Designing a minibinder for a Cu(I)-responsive transcriptional regulator

The target is the Cu(I)-responsive transcriptional regulator from Simiduia.

Target sequence: MQINDVARVTGLTPKAIRYYEAQSLVIPHQRASNGYRIYSRENLDHLCFLQHARAVGFSVKESGHLLALYADQANHSASVKALVAEKLSQLQQKRKEIERLEATLTDLWACCDGQENSRCAILDRLATAGFDTNFPRDSKEADNV

Starting binder sequence: GHNEVLTEEDMEALMYVAMEASDKEGARLLKAAVEAGHPKLTRMYMIIFGLESEEELMAFIRKYQ

The two are predicted to dock like this:
């Protein structure tokens, strides 16, 4: 199976598959005489594993660590749980950041009446040299200080 | 900055940019990496864009000038 067929089956891009080879995460079973990569069933299994780990938010480095634990066949449950716990903590921090940004955008959205024949209050606020991203949620007044 | 040291985090961020880049954008990224003298970054981009030689690299960059 060649790289374009592997990409179709795994849902990875050829760019990602080549990058994983360069990182020594998945090395093609062999090369054809013309230099084309030939992938085994084991290669596909490992690439699918990486795709799934990446999809839930693990970095390439973290996904490689998980793949190594998966391929080792030893019991690594504590190590895997620790990696997942660290990822959960990172996601919780990102969620808080997203909530703050959502509140800021909600306040900006509320400051404009949507009239097309006037200057947009949102654009005027973004253009202000002292723009403050910490708008209180219910405060049209917070930005008049 | 030319020859700036790139952290592992920087390299990963640049990898994600290259993953999403068109060939035209990729050629610009490659040209910038070569001109800046970043051999690790240049090699990473060559891998991502499927370029296996310096001849292929230069042809790719030239194609999108």

All structures and outcomes described here are model predictions, and none has been checked by experiment.

1. Q: What does M15→Q, in the binder's first helix, do to the starting design?
A: It is computed to be strongly favorable, and this design becomes the parent. Glutamine keeps methionine's contact with target Y19 and also reaches target V60. The binder shifts: its D23 forms a salt bridge with target K15, its A18 and M19 leave that lysine and gain target Y19 and Y20, respectively, and its Y16 stops packing against target R54. The gain may owe as much to this repositioning as to glutamine itself.

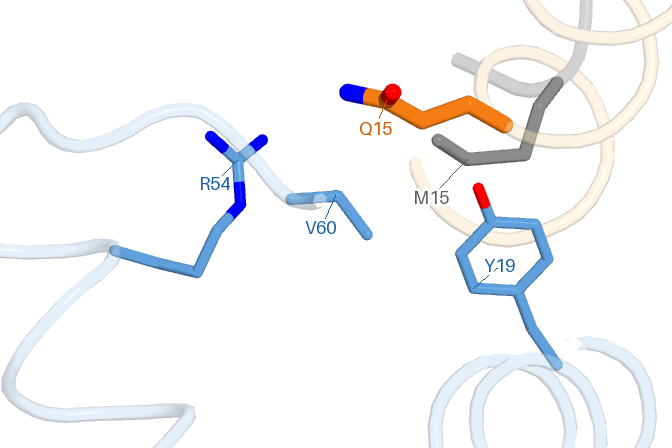
M15→Q, with the old side chain in gray, the new one in orange, and target Y19, R54 and V60 in blue. Throughout, dashed lines are the polar contacts of just the one model drawn; a bond that most other predictions lack is treated as absent in the text.

2. Q: How does G50→D, in the loop after the binder's third helix, fare?
A: The computed effect is strongly unfavorable, so the parent stays. Glycine only grazes target R18, and with aspartate the binder cannot be placed reliably. There are therefore no new contacts to explain the result.

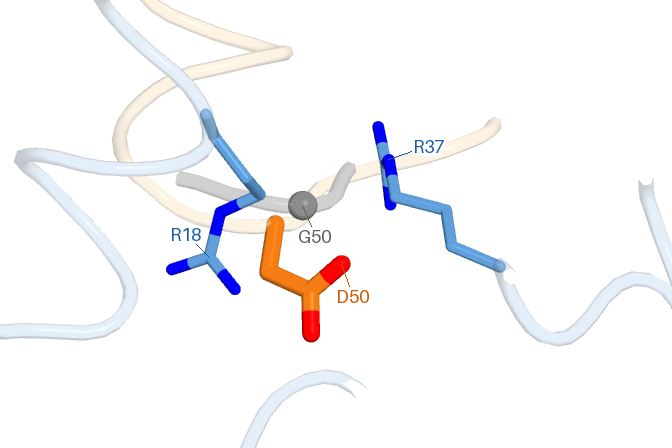
G50→D, laid onto the parent's pose, with target R18 and R37.

3. Q: What follows from F49→Y in the binder's third helix?
A: This substitution is computed to be strongly unfavorable and is set aside. Both rings rest against target K15, and tyrosine adds a hydrogen bond to it. These contacts do not explain the loss, and show that an extra hydrogen bond need not improve a design.

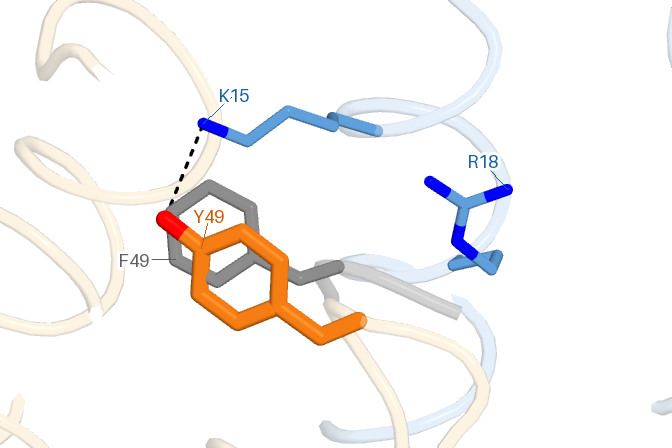
F49→Y beside target K15 and R18.

4. Q: What happens when M19→F, in the binder's first helix, accompanies F49→Y?
A: The pair is computed to be favorable, and both substitutions enter the parent. Like methionine, binder F19 lies against target A16, Y19 and Y20. Binder Y49 again hydrogen-bonds to target K15, while binder I47 loses its packing against target R18. Only M19→F separates this from design 3, so phenylalanine helps when Y49 is present, perhaps because a rigid ring fits this largely aromatic patch better than a flexible chain.

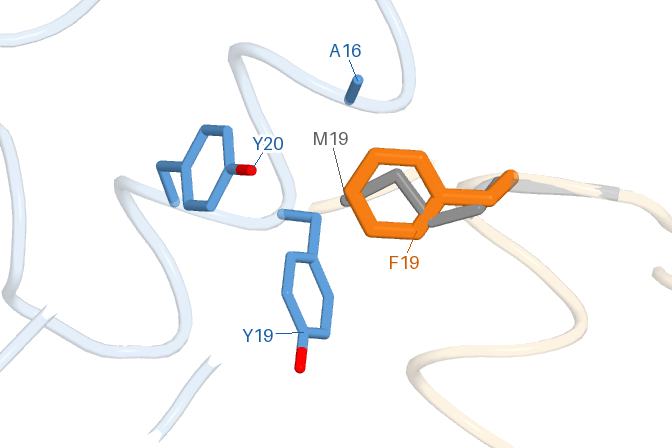
M19→F with target A16, Y19 and Y20.

5. Q: How does the binder respond to A18→L in its first helix?
A: The change is computed to be strongly unfavorable, and alanine stays. Binder A18 sits against target Y19, whereas the leucine design has no dependable predicted placement. A plausible reading is that this spot has too little room for a larger side chain.

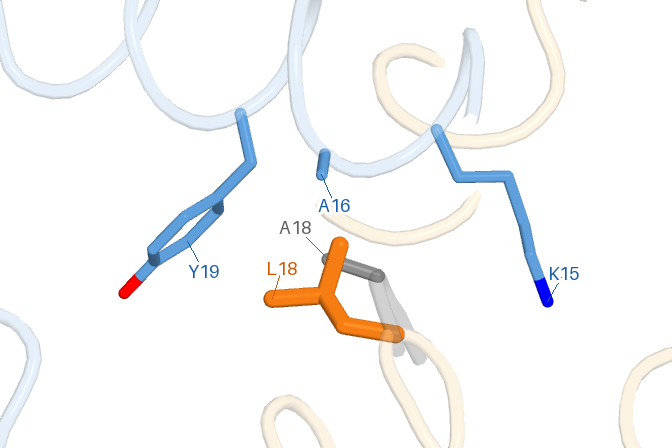
A18→L near target K15, A16 and Y19.

6. Q: What comes of pairing M11→E, in the binder's first helix, with G50→D?
A: Together they are computed to be favorable, giving a new parent. Where methionine hardly reaches target Q23, binder E11 makes a hydrogen bond to it. Binder D50 lies against target R18 and forms a salt bridge with target R37, placing an acid beside positively charged residues. Binder M44 gains contact with target Q23, and binder I47 regains its packing against target R18. The contrast with design 2 shows that context matters, though E11, F19 and Y49 all differ from that design and none can take sole credit.

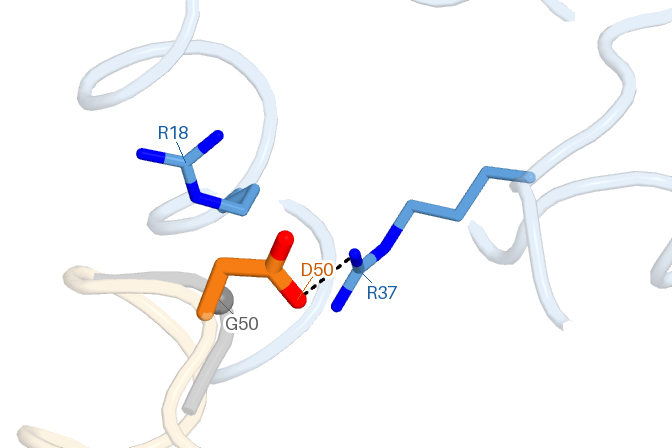
G50→D with target R18 and R37.

7. Q: What is the effect of I48→L in the binder's third helix?
A: It is computed to be unfavorable, so isoleucine remains. Either residue contacts target K15 and Y19 and makes a backbone hydrogen bond to target R18. The contacts leave the difference unexplained, although isoleucine's branching may fit the surface more closely.

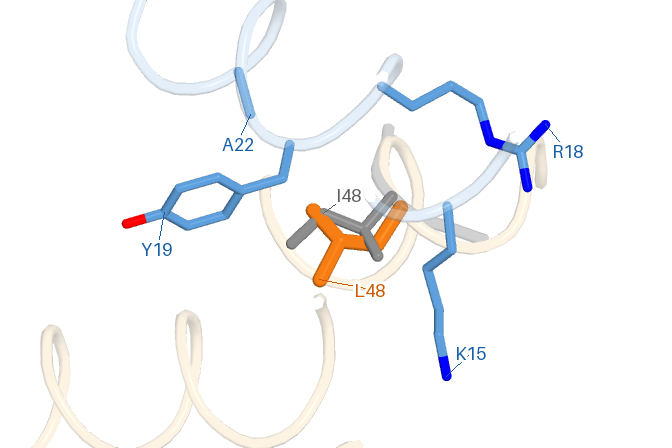
I48→L among target K15, R18, Y19 and A22.

8. Q: How does Q15→Y in the binder compare with the parent?
A: It is computed to be about neutral, and glutamine is kept. Tyrosine preserves the contacts with target Y19 and V60 and adds a hydrogen bond to target R54. The position appears to have room for a ring, but the added bond brings no evident advantage.

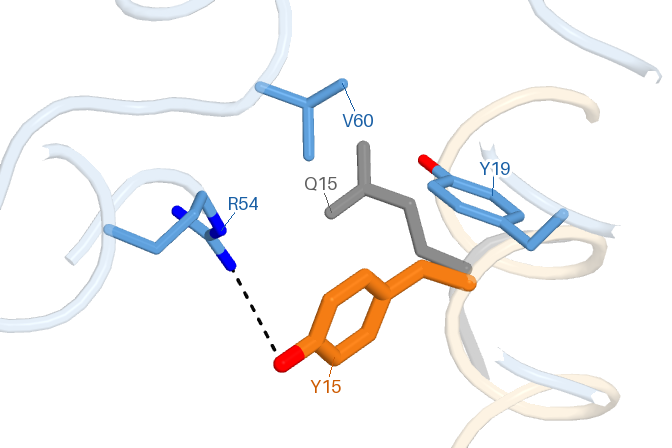
Q15→Y with target Y19, R54 and V60.

9. Q: What do A18→V and the third-helix substitution M44→Y do together?
A: Their computed effect is unfavorable, and neither is kept. Binder V18 touches target A16 as well as Y19, while binder Y44 keeps target A22 but loses Q23. Binder E11 moves its hydrogen bond from target Q23 to Y19, and the salt bridge from binder D23 to target K15 disappears. Despite new contacts from binder Q15 and F19, extra bulk at either site may disturb the fit.

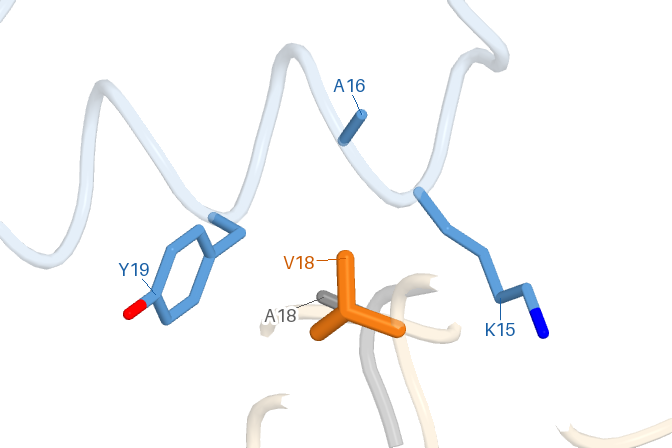
A18→V beside target K15, A16 and Y19.

10. Q: What if M44→Y is combined with E11→K?
A: This design is computed to be unfavorable, leaving the parent in place. Binder K11 has no stable target contact, and binder Y44 touches only target A22. Both positions thus give up target Q23, which may account for the decline, though their shares cannot be separated.

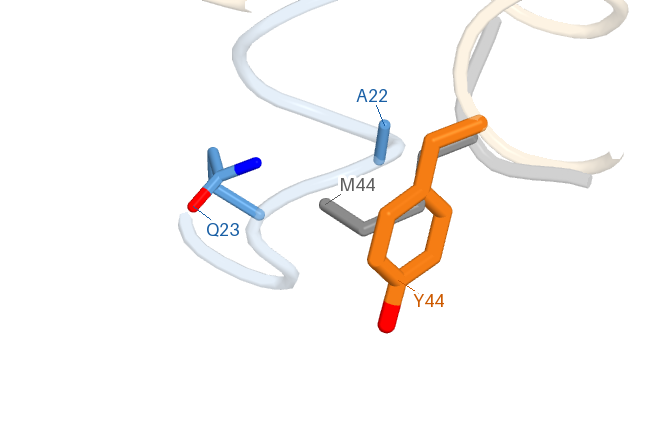
M44→Y with target A22 and Q23.

11. Q: How do L14→F, in the binder's first helix, and Y49→E fare?
A: They are computed to be strongly unfavorable and are dropped. Leucine only brushes the target, whereas binder F14 lies against target Y19, A22 and Q23. Binder E49 forms a salt bridge with target K15 in place of tyrosine's packing and hydrogen bond. Meanwhile binder Q15 loses target V60, binder F19 loses target Y20, and binder V17 loses its backbone hydrogen bond to target K15. The new contacts seem not to repay these losses.

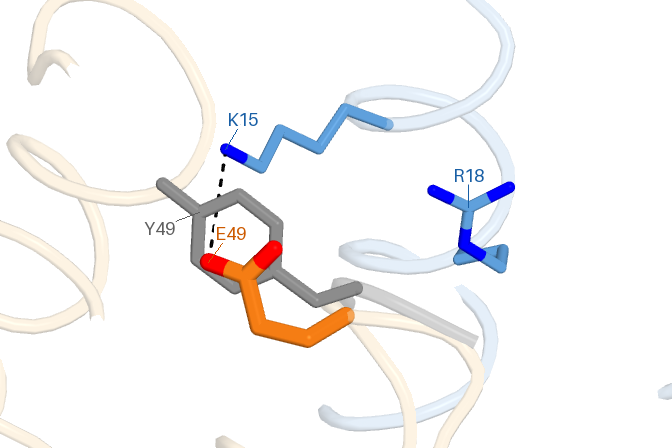
Y49→E near target K15 and R18.

12. Q: What results from L14→I with A18→I?
A: The computed outcome is strongly unfavorable, so the parent stands. Binder I14 meets target Y19, and binder I18 extends alanine's contact to include target K15 and A16. Other contacts form too, but binder Q15 leaves target Y19 and V60, and binder E11 loses its bond to target Q23. Crowding at position 18 would agree with designs 5 and 9, although position 14 may contribute.

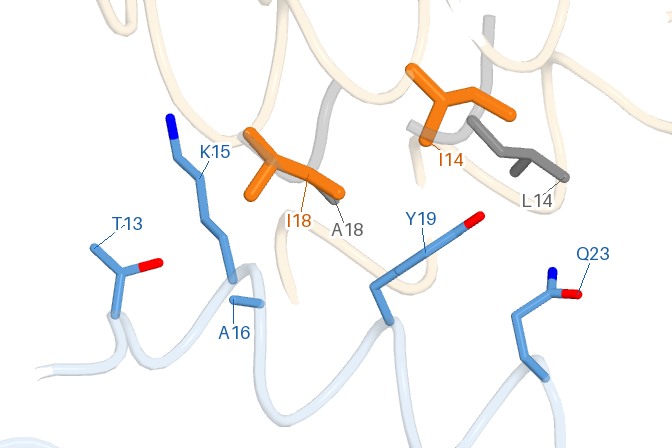
A18→I and L14→I with target T13, K15, A16, Y19 and Q23.

13. Q: What happens with Q15→E and D50→N in the binder?
A: The pair is computed to make little difference and is not adopted. Binder E15 retains target Y19 and V60 and adds a salt bridge with target R54. Binder N50 stays against target R18, with a hydrogen bond replacing the salt bridge to target R37. Each change may be harmless, or their effects may cancel.

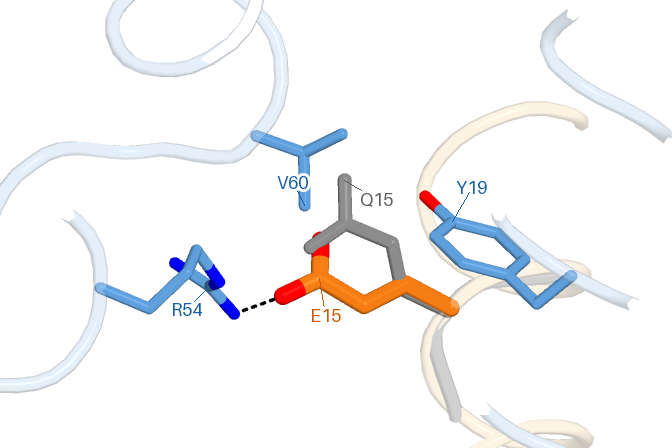
Q15→E beside target Y19, R54 and V60.

14. Q: What does F19→I do to the binder?
A: It is computed to be strongly unfavorable, and phenylalanine stays. The ring spans target A16, Y19 and Y20, while isoleucine reaches only target K15 and Y19. Binder E11, Q15 and V17 also lose their links to target Q23, V60 and K15, respectively. Hydrophobic character alone seems insufficient here, since the longer methionine and phenylalanine can both reach target Y20.

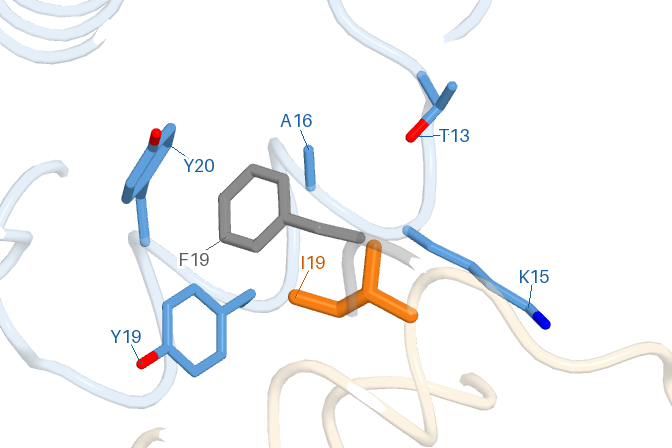
F19→I with target T13, K15, A16, Y19 and Y20.

15. Q: How do E11→V and V17→A, both in the binder's first helix, affect the design?
A: The combination is computed to be strongly unfavorable and is discarded. Neither new residue holds a lasting target contact, so the hydrogen bond to target Q23 and position 17's backbone bond to target K15 are gone. The binder shifts, its A18 and F19 making backbone bonds to target K15 while its Q15 and A18 leave target Y19. Either original residue may help keep this helix in position.

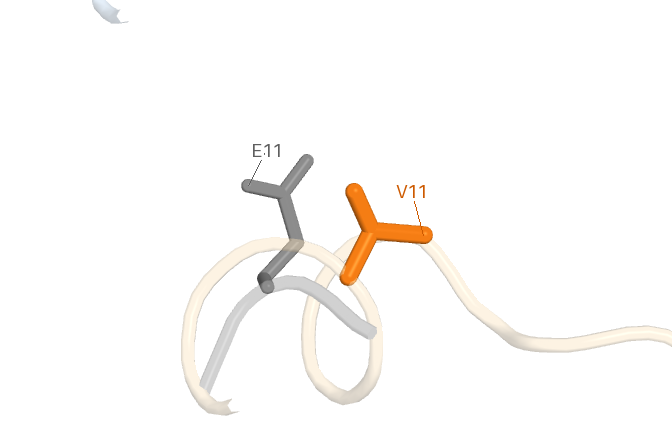
E11→V, with the old binder laid onto the new pose and no target residue close enough to be drawn.

16. Q: What is the result of M44→F with D50→E?
A: These substitutions are computed to be unfavorable, and the parent is unchanged. Binder F44 keeps target A22 but loses Q23, as tyrosine does. Binder E50 preserves aspartate's contacts with target R18 and R37, yet binder E52 loses its salt bridge with target R31, and binder I47 leaves target E21. The ring, the longer acid or both could be responsible.

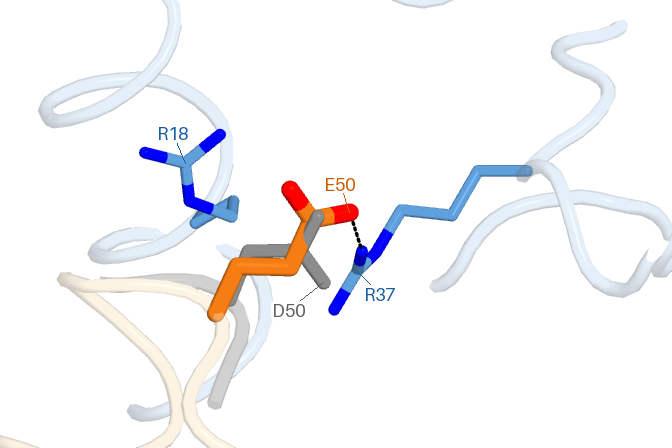
D50→E with target R18 and R37.

17. Q: How does the binder fare with E11→P and D50→L?
A: The pair is computed to be strongly unfavorable and is not kept. Proline gives up the hydrogen bond to target Q23 and may strain the helix. Leucine still rests against target R18 but cannot form the salt bridge with target R37. Binder D23 also loses target K15, and binder M44 loses target Q23. The missing polar contacts are a likely cause, though neither substitution is tested alone.

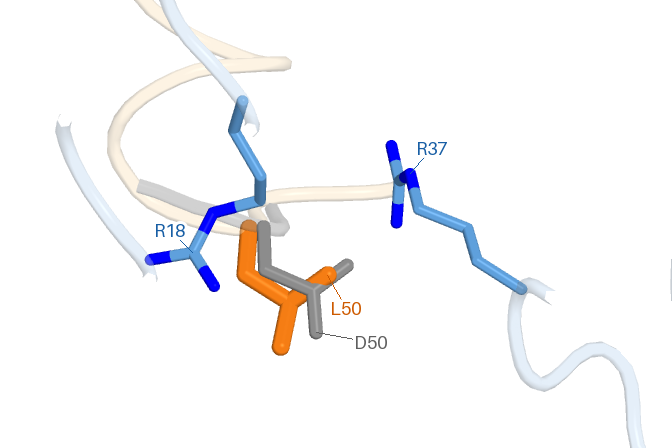
D50→L beside target R18 and R37.

The best design overall is design 6, which carries M11→E, M15→Q, M19→F, F49→Y and G50→D. It is computed to be far more favorable than the start, and its interface is predicted with confidence.

Final binder sequence: GHNEVLTEEDEEALQYVAFEASDKEGARLLKAAVEAGHPKLTRMYMIIYDLESEEELMAFIRKYQ

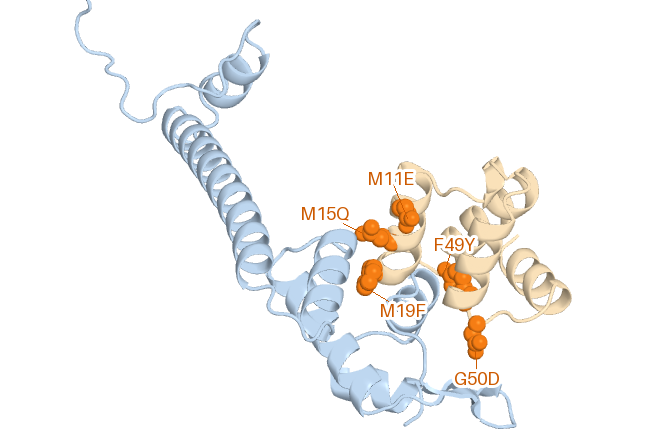
The whole final complex, with the target in pale blue, the binder in pale orange and the side chains that differ from the start as orange spheres.

The predictions favor a binder that fits closely around the target helix running from K15 to Q23. Against target Y19, they favor a small alanine at binder position 18, phenylalanine at 19 and isoleucine at 48. Binder position 15 does well with glutamine, which also reaches target V60, and tolerates tyrosine. Target K15 is held by the binder's D23, backbone bonds from its V17 and A21, and its Y49, which is favored only in company with F19.

Around this core, the predictions favor glutamate at binder position 11 and methionine at 44, both meeting target Q23. Binder I47 lies against target R18, E21 and A22, while the binder's acidic D50 and E52 pair with target R37 and R31. Aspartate at 50 depends on its context, and asparagine may also serve.

The predictions argue against added bulk at binder position 18, isoleucine at 19 and leucine at 48. With less certainty, because the substitutions come in pairs, they also disfavor rings at 44, glutamate at 49, leucine at 50, replacing L14 or V17, and giving up the hydrogen bond at 11.